Biochemist: The target is a bacterial nucleotidyltransferase substrate binding protein like protein.

Target sequence: MPDSDLVRDILEQMLKATYTIQRRFASIQAPADFLASDEGIDRLDAICMQLIAVGESVKNLDKITGGALLSRYPDIEWRRLMGMRDFLSHHYFDLNEQIVYSVCAKHIPQLQQEIARMLKDLAADSGA

Starting minibinder sequence: GEPRMLVLIVILEDGEIREIIINVPESEARRVVEEWQQRYAGGEAVIAIGVVDADEPEEDVEDLFDFMEDMAEDIAEAARQ

Modelled complex:
């Protein structure tokens, strides 16, 4: 097993990213709001950067744990988060505001809950 | 030579998903993307398009398609409400 402190650090960075995403998403009520103003566009860009970082962290976490950690939390489609990074990093994705909206609205709250649970599980394991 | 790209296209129409992969030189990728977007402009179908290097591992391309399909379904569901 990899160093549990390293795994915890990655999960904490991911959790922080989900809170940042939620804060920047809070005023967005429809995908078009991202494009309606300079502030909306700034929020879209900032959220995309955080989503890319989350996807990269998922790839790294899976690699260092050999798939053993993420497979224990099947309510999250971890491989799709890895694919999300590649999707968002290309400038040809003209539907990005619709996709980013869907990710923020439907998937980030669940991801946040699961990361928090993973951290709690790790603390229980090492604290016992 | 010039780097080649895979243009990955997902179309969701009437509950059916179509996946299309087009291998083109990097200089042609924008034109292909714009052509497919225009083809479905204003229609009821959901179209999602991605561009990756042609040497992207097959497993990663498959994961990307799965992500694009999930998002297309989410977008379509939202539009029905």
């Amino acid at each position: 097993m990899p160093d549990s402190d390293l795994v915890r650090d990655i999960l904490e960075q991911m959790l922080k990213a989900t809170y940042t995403i939620q804060r920047r998403f809070a005023s967005i009520q429809a995908p078009a709001d991202f494009l309606a103003s300079d502030e909306g566009i700034d929020r879209l860009d900032a959220i995309c950067m955080q989503l890319i970082a989350v996807g990269e962290s998922v790839k790294n976490l899976d690699k260092i744990t050999g798939g053993a950690l993420l497979s224990r939390y099947p309510d999250i489609e971890w491989r799709r988060l890895m694919g999300m990074r590649d999707f968002l990093s290309h400038h040809y994705f003209d539907l990005n505001e619709q996709i980013v909206y869907s990710v923020c609205a439907k998937h980030i709250p669940q991801l946040q809950q699961e990361i928090a649970r993973m951290l709690k599980d790790l603390a229980a394991d090492s604290g016992a | 030579g010039e780097p080649r790209m895979l243009v990955l296209i997902v179309i969701l129409e009437d509950g059916e998903i179509r996946e299309i992969i087009i291998n083109v030189p990097e200089s042609e990728a924008r034109r292909v993307v714009e052509e497919w977007q225009q083809r479905y402009a204003g229609g009821e179908a959901v179209i999602a398009i991605g561009v990756v290097d042609a040497d992207e591992p097959e497993e990663d391309v498959e994961d990307l398609f799965d992500f694009m399909e999930d998002m297309a379904e989410d977008i379509a569901e939202a539009a029905r409400q």

Structural biologist: Every structure and effect described here comes from computational prediction rather than measurement.

Biochemist: How would you categorise the binder mutation M68H: affinity-enhancing, affinity-reducing or affinity-neutral?

Structural biologist: Affinity-reducing, by prediction, so the starting design remains the running best. A flexible, hydrophobic methionine in the binder's second helix becomes a more polar histidine. Neither design is placed reliably on the target, so contacts cannot explain the difference.

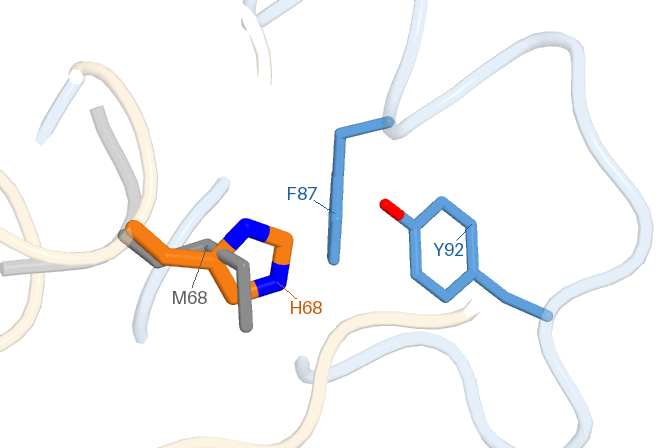
M68H with target Phe87 and Tyr92; close-ups show the old side chain in gray, the new in orange and target residues in blue. Throughout, dashed lines are the polar contacts of just the one model drawn; some don't hold up in repeat predictions, and the text doesn't count them.

Biochemist: Does the D74I variant represent an improvement in binding?

Structural biologist: No, predicted binding is about the same, and the mutation is not kept. Whether this second-helix position is acidic or hydrophobic, the binder's placement stays uncertain.

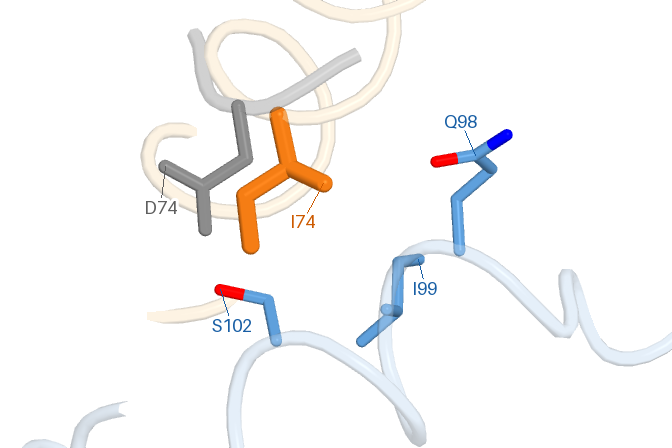
D74I with target Gln98, Ile99 and Ser102, the old binder overlaid on the new pose.

Biochemist: Does D70Q render the binder less effective?

Structural biologist: No, it is predicted to bind far more effectively and becomes the running best. The binder now has a well-defined placement, with Gln70, in its second helix, hydrogen bonding to target Arg80 and resting against both that residue and target His107. Glutamine's extra reach and neutral amide may fit here better than the short aspartate.

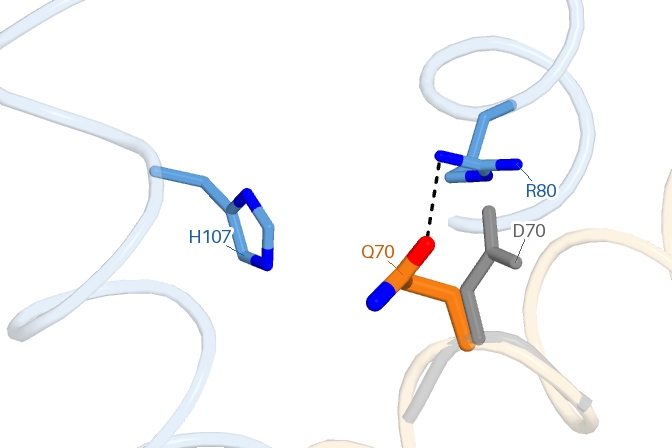
D70Q with target Arg80 and His107.

Biochemist: With D70Q carried forward, which category does F67N fall into?

Structural biologist: Strongly affinity-reducing, in the prediction. Binder Phe67, on the same helix, nestles among target Arg80, Gly83, Met84, Phe87, Ile99 and Val103. With asparagine, no dependable complex emerges, probably because a small polar side chain cannot fill this largely hydrophobic site.

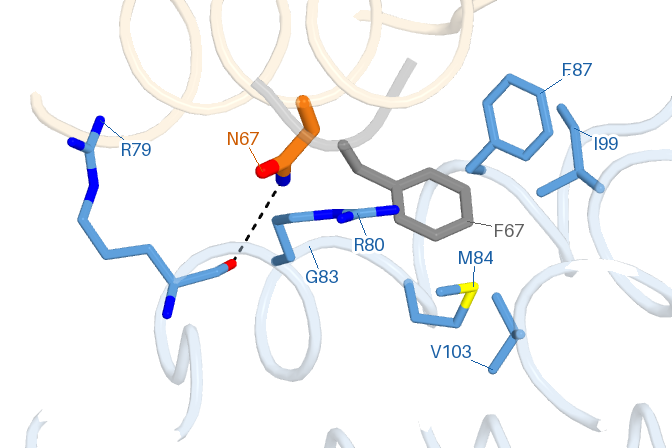
F67N with target Arg80, Gly83, Met84, Phe87, Ile99 and Val103.

Biochemist: Is E59W an improvement?

Structural biologist: No, a large predicted regression. Glu59, in the binder's second helix, lies against target Arg79 and forms a salt bridge with it. Tryptophan removes the charge and adds bulk, either of which might explain why the docking becomes uncertain.

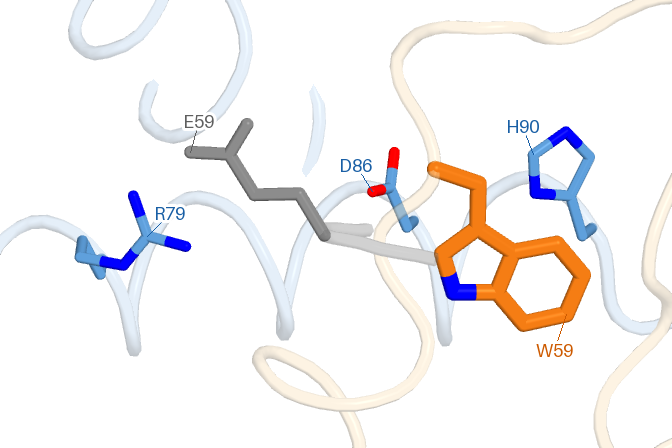
E59W overlaid on the earlier pose, with target Arg79, Asp86 and His90.

Biochemist: Does D60H make the binder less effective?

Structural biologist: Yes, far less, as modelled. Asp60, in the binder's second helix, sits near the like charge of target Asp86. Histidine instead touches that residue and hydrogen bonds to it and to target Lys59, which looks attractive. Yet while some contacts appear elsewhere, binder Val52 leaves target His90, binder Ile75 leaves target Gln98, and binder Asp66 trades its salt bridge to target Arg80 for a backbone hydrogen bond. The wider rearrangement may outweigh the local gain.

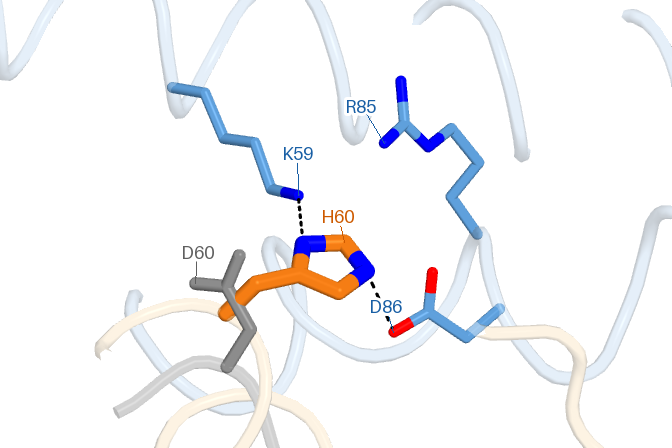
D60H with target Lys59, Arg85 and Asp86.

Biochemist: Is A48I affinity-enhancing, affinity-reducing or neutral?

Structural biologist: It is predicted to enhance affinity and joins D70Q in the running best. Ala48, on the binder's third strand, makes no consistent target contact, whereas isoleucine reaches target Phe87 and Ile99. The larger side chain plausibly extends the hydrophobic cluster around binder Phe67.

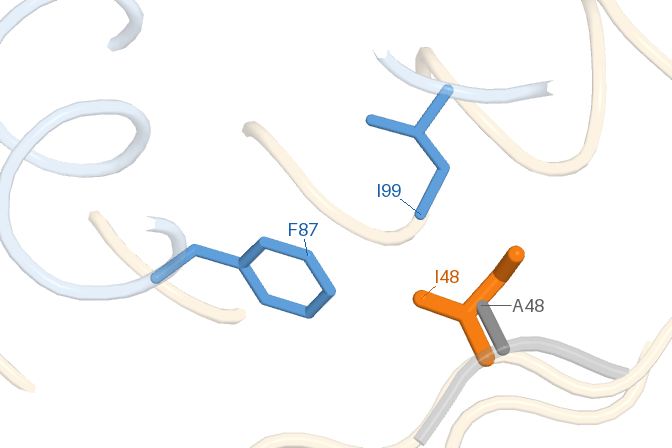
A48I with target Phe87 and Ile99.

Biochemist: Does D53P improve binding?

Structural biologist: No, computed binding is neither better nor worse, so Asp53 stays in the binder's third strand. Aspartate and proline both merely graze target His90. Binder Ala29 loses contact with target Tyr92, at no evident cost.

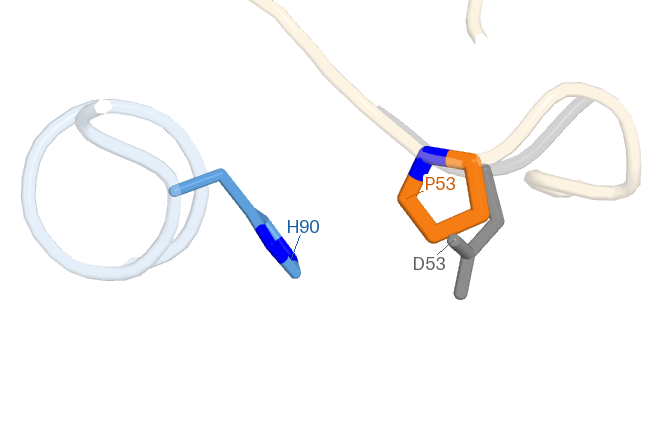
D53P with target His90.

Biochemist: Does L64Y leave the binder less effective?

Structural biologist: Yes, predicted binding is far weaker. Leu64, in the binder's second helix, lies against target Asp86 and Phe87. Tyrosine keeps both, reaches target His90, and hydrogen bonds to that histidine and the target's Asp86 backbone. However, binder Asp66 loses its salt bridge to target Arg80, binder Phe67 loses contact with that arginine, and binder Ala29 leaves target Tyr92. The ring may be too bulky for its neighbours to stay seated.

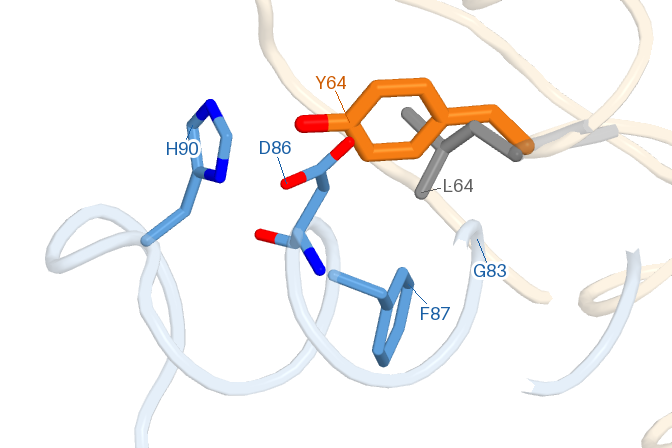
L64Y with target Gly83, Asp86, Phe87 and His90.

Biochemist: How would you classify D63N?

Structural biologist: Affinity-neutral in the prediction, and it is not kept. Asp63, in the binder's second helix, forms a salt bridge with target Arg79. The similarly sized asparagine still touches that arginine without the charge. A few other contacts go too, including the bridge from binder Asp66 to target Arg80, so neither bridge seems essential.

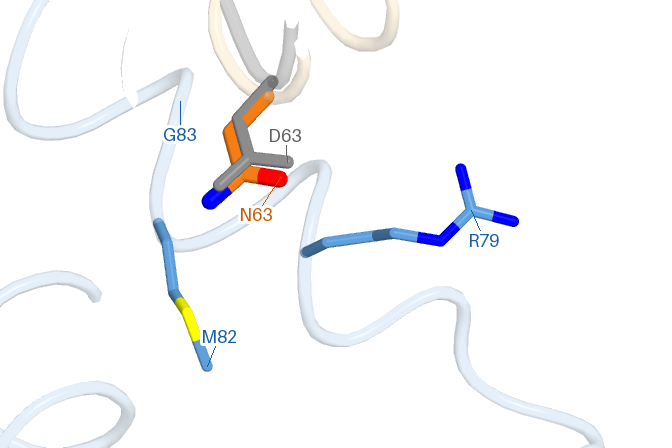
D63N with target Arg79, Met82 and Gly83.

Biochemist: Is D63E, at the same position, an improvement?

Structural biologist: No, a large computed regression. Glutamate leaves target Arg79 to pair with target Lys59, touching target Met82 and approaching the negative target Asp86. Nearby salt bridges reshuffle, with binder Glu59 losing target Arg79 and binder Asp66 switching to it from target Arg80. Since asparagine is tolerated, length seems to matter more than charge here.

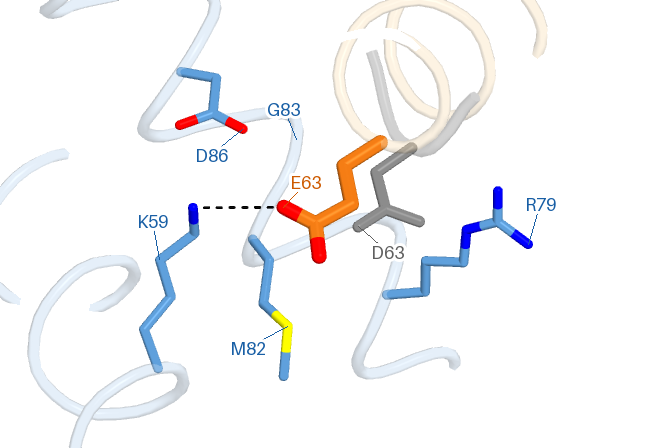
D63E with target Lys59, Arg79, Met82 and Asp86.

Biochemist: Does A29R render the binder less effective?

Structural biologist: Yes, weaker binding is expected. Ala29, in the binder's first helix, touches target Tyr92. Arginine finds no stable partner, and binder Val51 also loses that tyrosine, suggesting that a long, charged side chain fits this edge poorly.

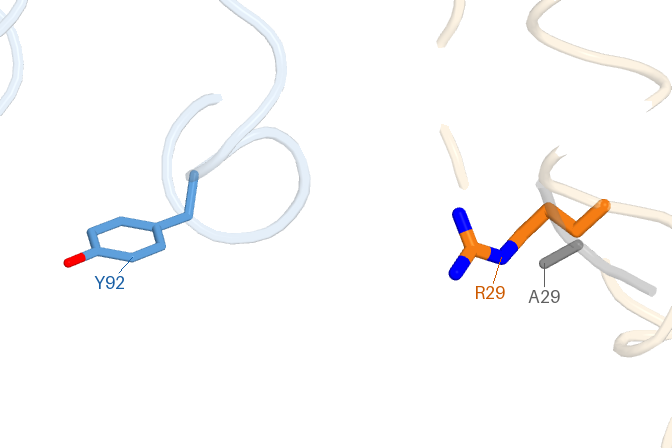
A29R with target Tyr92.

Biochemist: Does G50P enhance affinity, reduce it or leave it unchanged?

Structural biologist: It sharply reduces predicted affinity. Gly50, in the binder's third strand, only brushes target Phe87 and Phe93. Proline makes no lasting contact, and binder Phe67 separates from target Arg80. Proline restricts the backbone and lacks an amide hydrogen, so it may distort the strand.

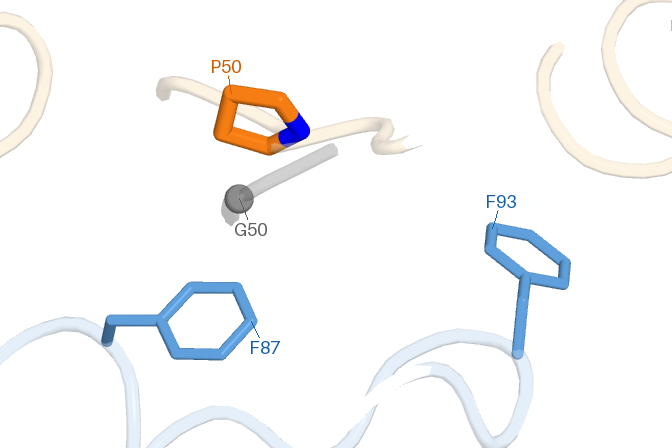
G50P with target Phe87 and Phe93.

Biochemist: Does D66E represent an improvement?

Structural biologist: No, modelled binding is far worse. Both acids bridge from the binder's second helix to target Arg80, but with glutamate, binder Glu59 and Asp63 no longer rest against target Arg79, and Glu59 loses its salt bridge. The extra methylene may shift the helix, though the contacts only partly explain so large a drop.

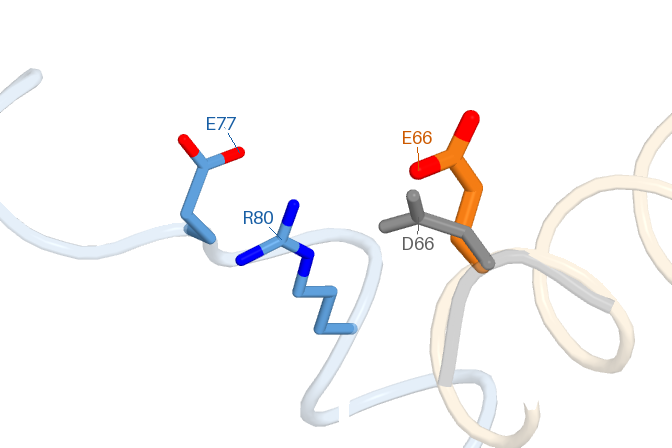
D66E with target Glu77 and Arg80.

Biochemist: Does F67E make the binder less effective?

Structural biologist: Yes, far less by prediction, and its placement becomes unreliable. Glutamate removes the ring that sits against target Met84, Phe87, Ile99 and Val103, and burying a charge there would probably be costly.

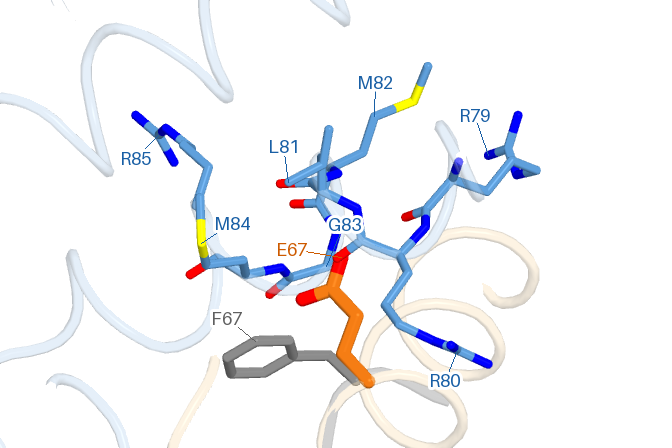
F67E overlaid on the earlier pose, with target residues Arg79 through Arg85.

Biochemist: And how would you categorise F67Y?

Structural biologist: As strongly affinity-reducing in the model, again with no trustworthy complex. Tyrosine keeps the ring and adds only a hydroxyl, so the site may lack the room or a hydrogen-bonding partner for it.

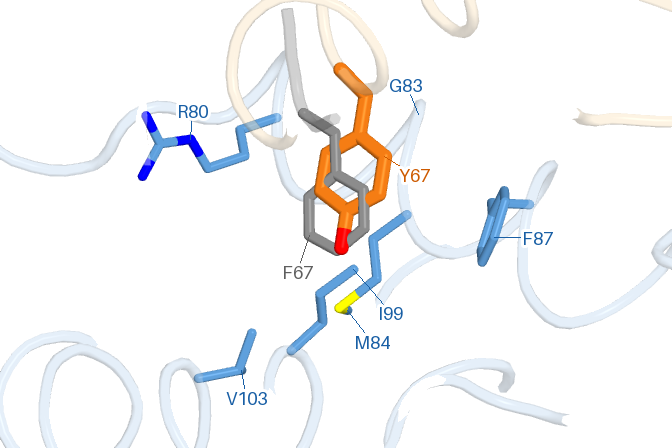
F67Y with target Arg80, Gly83, Met84, Phe87, Ile99 and Val103.

Biochemist: Do R30A, E56Y and L64I together improve binding?

Structural biologist: Yes, a predicted improvement, and all three enter the running best. In the binder's first helix, Arg30 only skims target His91 and Tyr92, while alanine settles against target Phe93. In a binder loop, Glu56 sits near the like-charged target Asp86, while tyrosine hydrogen bonds to it and lies against it and target His90. Binder Ile64 keeps leucine's contacts with target Asp86 and Phe87 and adds target Gly83.

Binder Glu59 loses its hold on target Arg79, but closer packing and less repulsion may more than compensate. No single mutation can be given the credit.

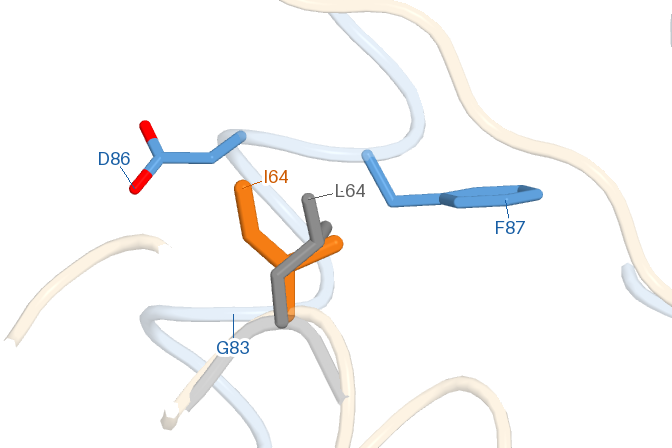
L64I with target Gly83, Asp86 and Phe87.

Biochemist: On that background, does F67V render the binder less effective?

Structural biologist: Yes, predicted binding is far weaker, and the docking is uncertain. Valine is hydrophobic, but probably too short to span the site from target Arg80 to Val103 as phenylalanine does.

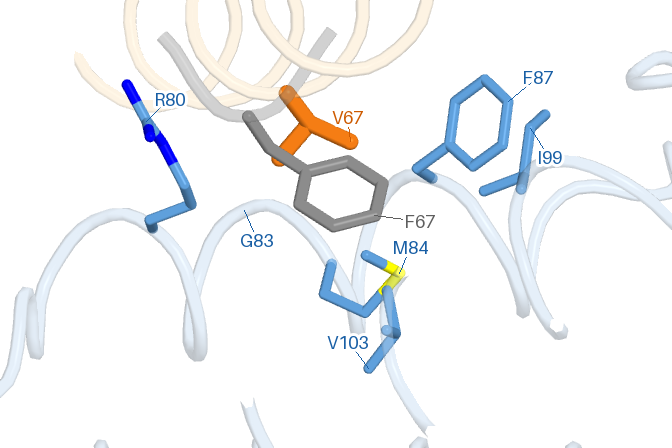
F67V with target Arg80, Gly83, Met84, Phe87, Ile99 and Val103.

Biochemist: Which category fits D74S?

Structural biologist: Affinity-reducing, by a large predicted margin. Binder Asp74 hydrogen bonds to target Ser102 and His107 and touches target Lys106. Serine leaves only a backbone hydrogen bond to that lysine, while target Arg80 loses its salt bridge with binder Asp66 and its hydrogen bond with binder Gln70. Aspartate appears to support a polar network. D74I may be neutral in the starting design because that design has no settled interface to disrupt.

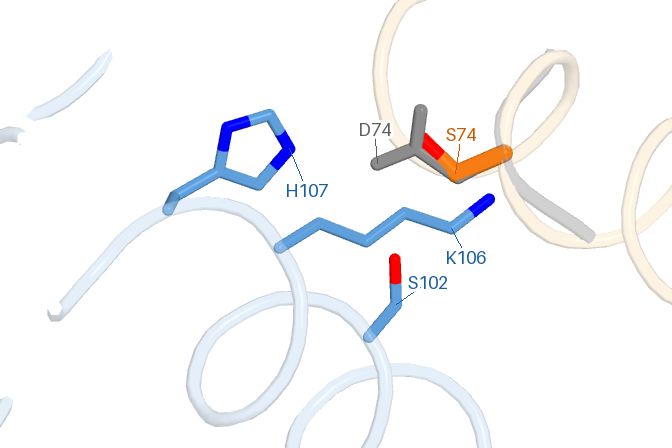
D74S with target Ser102, Lys106 and His107.

Biochemist: Which design ranks best overall?

Structural biologist: The one carrying R30A, A48I, E56Y, L64I and D70Q. It is predicted to bind far better than the start, with a confidently modelled interface.

Final sequence: GEPRMLVLIVILEDGEIREIIINVPESEAARVVEEWQQRYAGGEAVIIIGVVDADYPEEDVEDIFDFMEQMAEDIAEAARQ

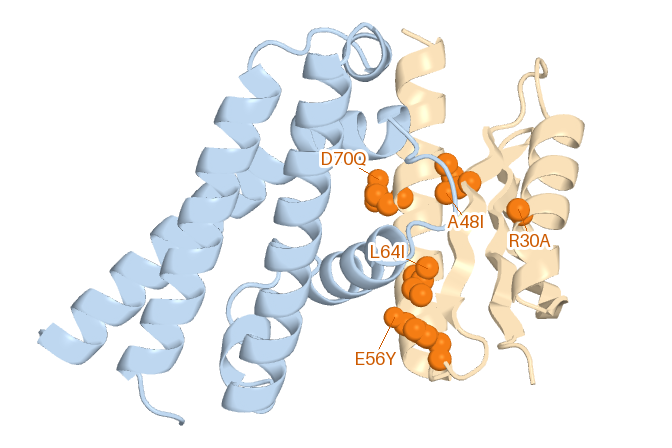
The final complex, with the target in pale blue, the binder in pale orange and side chains that differ from the start as orange spheres.

Biochemist: What does this target want from a binder?

Structural biologist: The predictions favor a hydrophobic centre built on binder Phe67, supported by binder Ile48, Ile64, Met68 and Met71, covering the target surface around Phe87, Ile99 and Val103. Beside it, they favor polar partners: binder Gln70 and Asp74 for hydrogen bonds to target Arg80, Ser102 and His107, and short side chains such as binder Asp63 and Asp66 facing the target's arginines. Binder Ala30 near target Phe93 and binder Tyr56 near target Asp86 are favored as a set with Ile64.

They disfavor smaller, polar or hydroxyl-bearing replacements at binder position 67, serine at 74, proline at 50, and longer acids at 63 or 66. The larger residues tried at binder positions 29, 59, 60 and 64 also fare poorly, even where they add hydrogen bonds, so a new contact is best judged by what happens to the whole interface.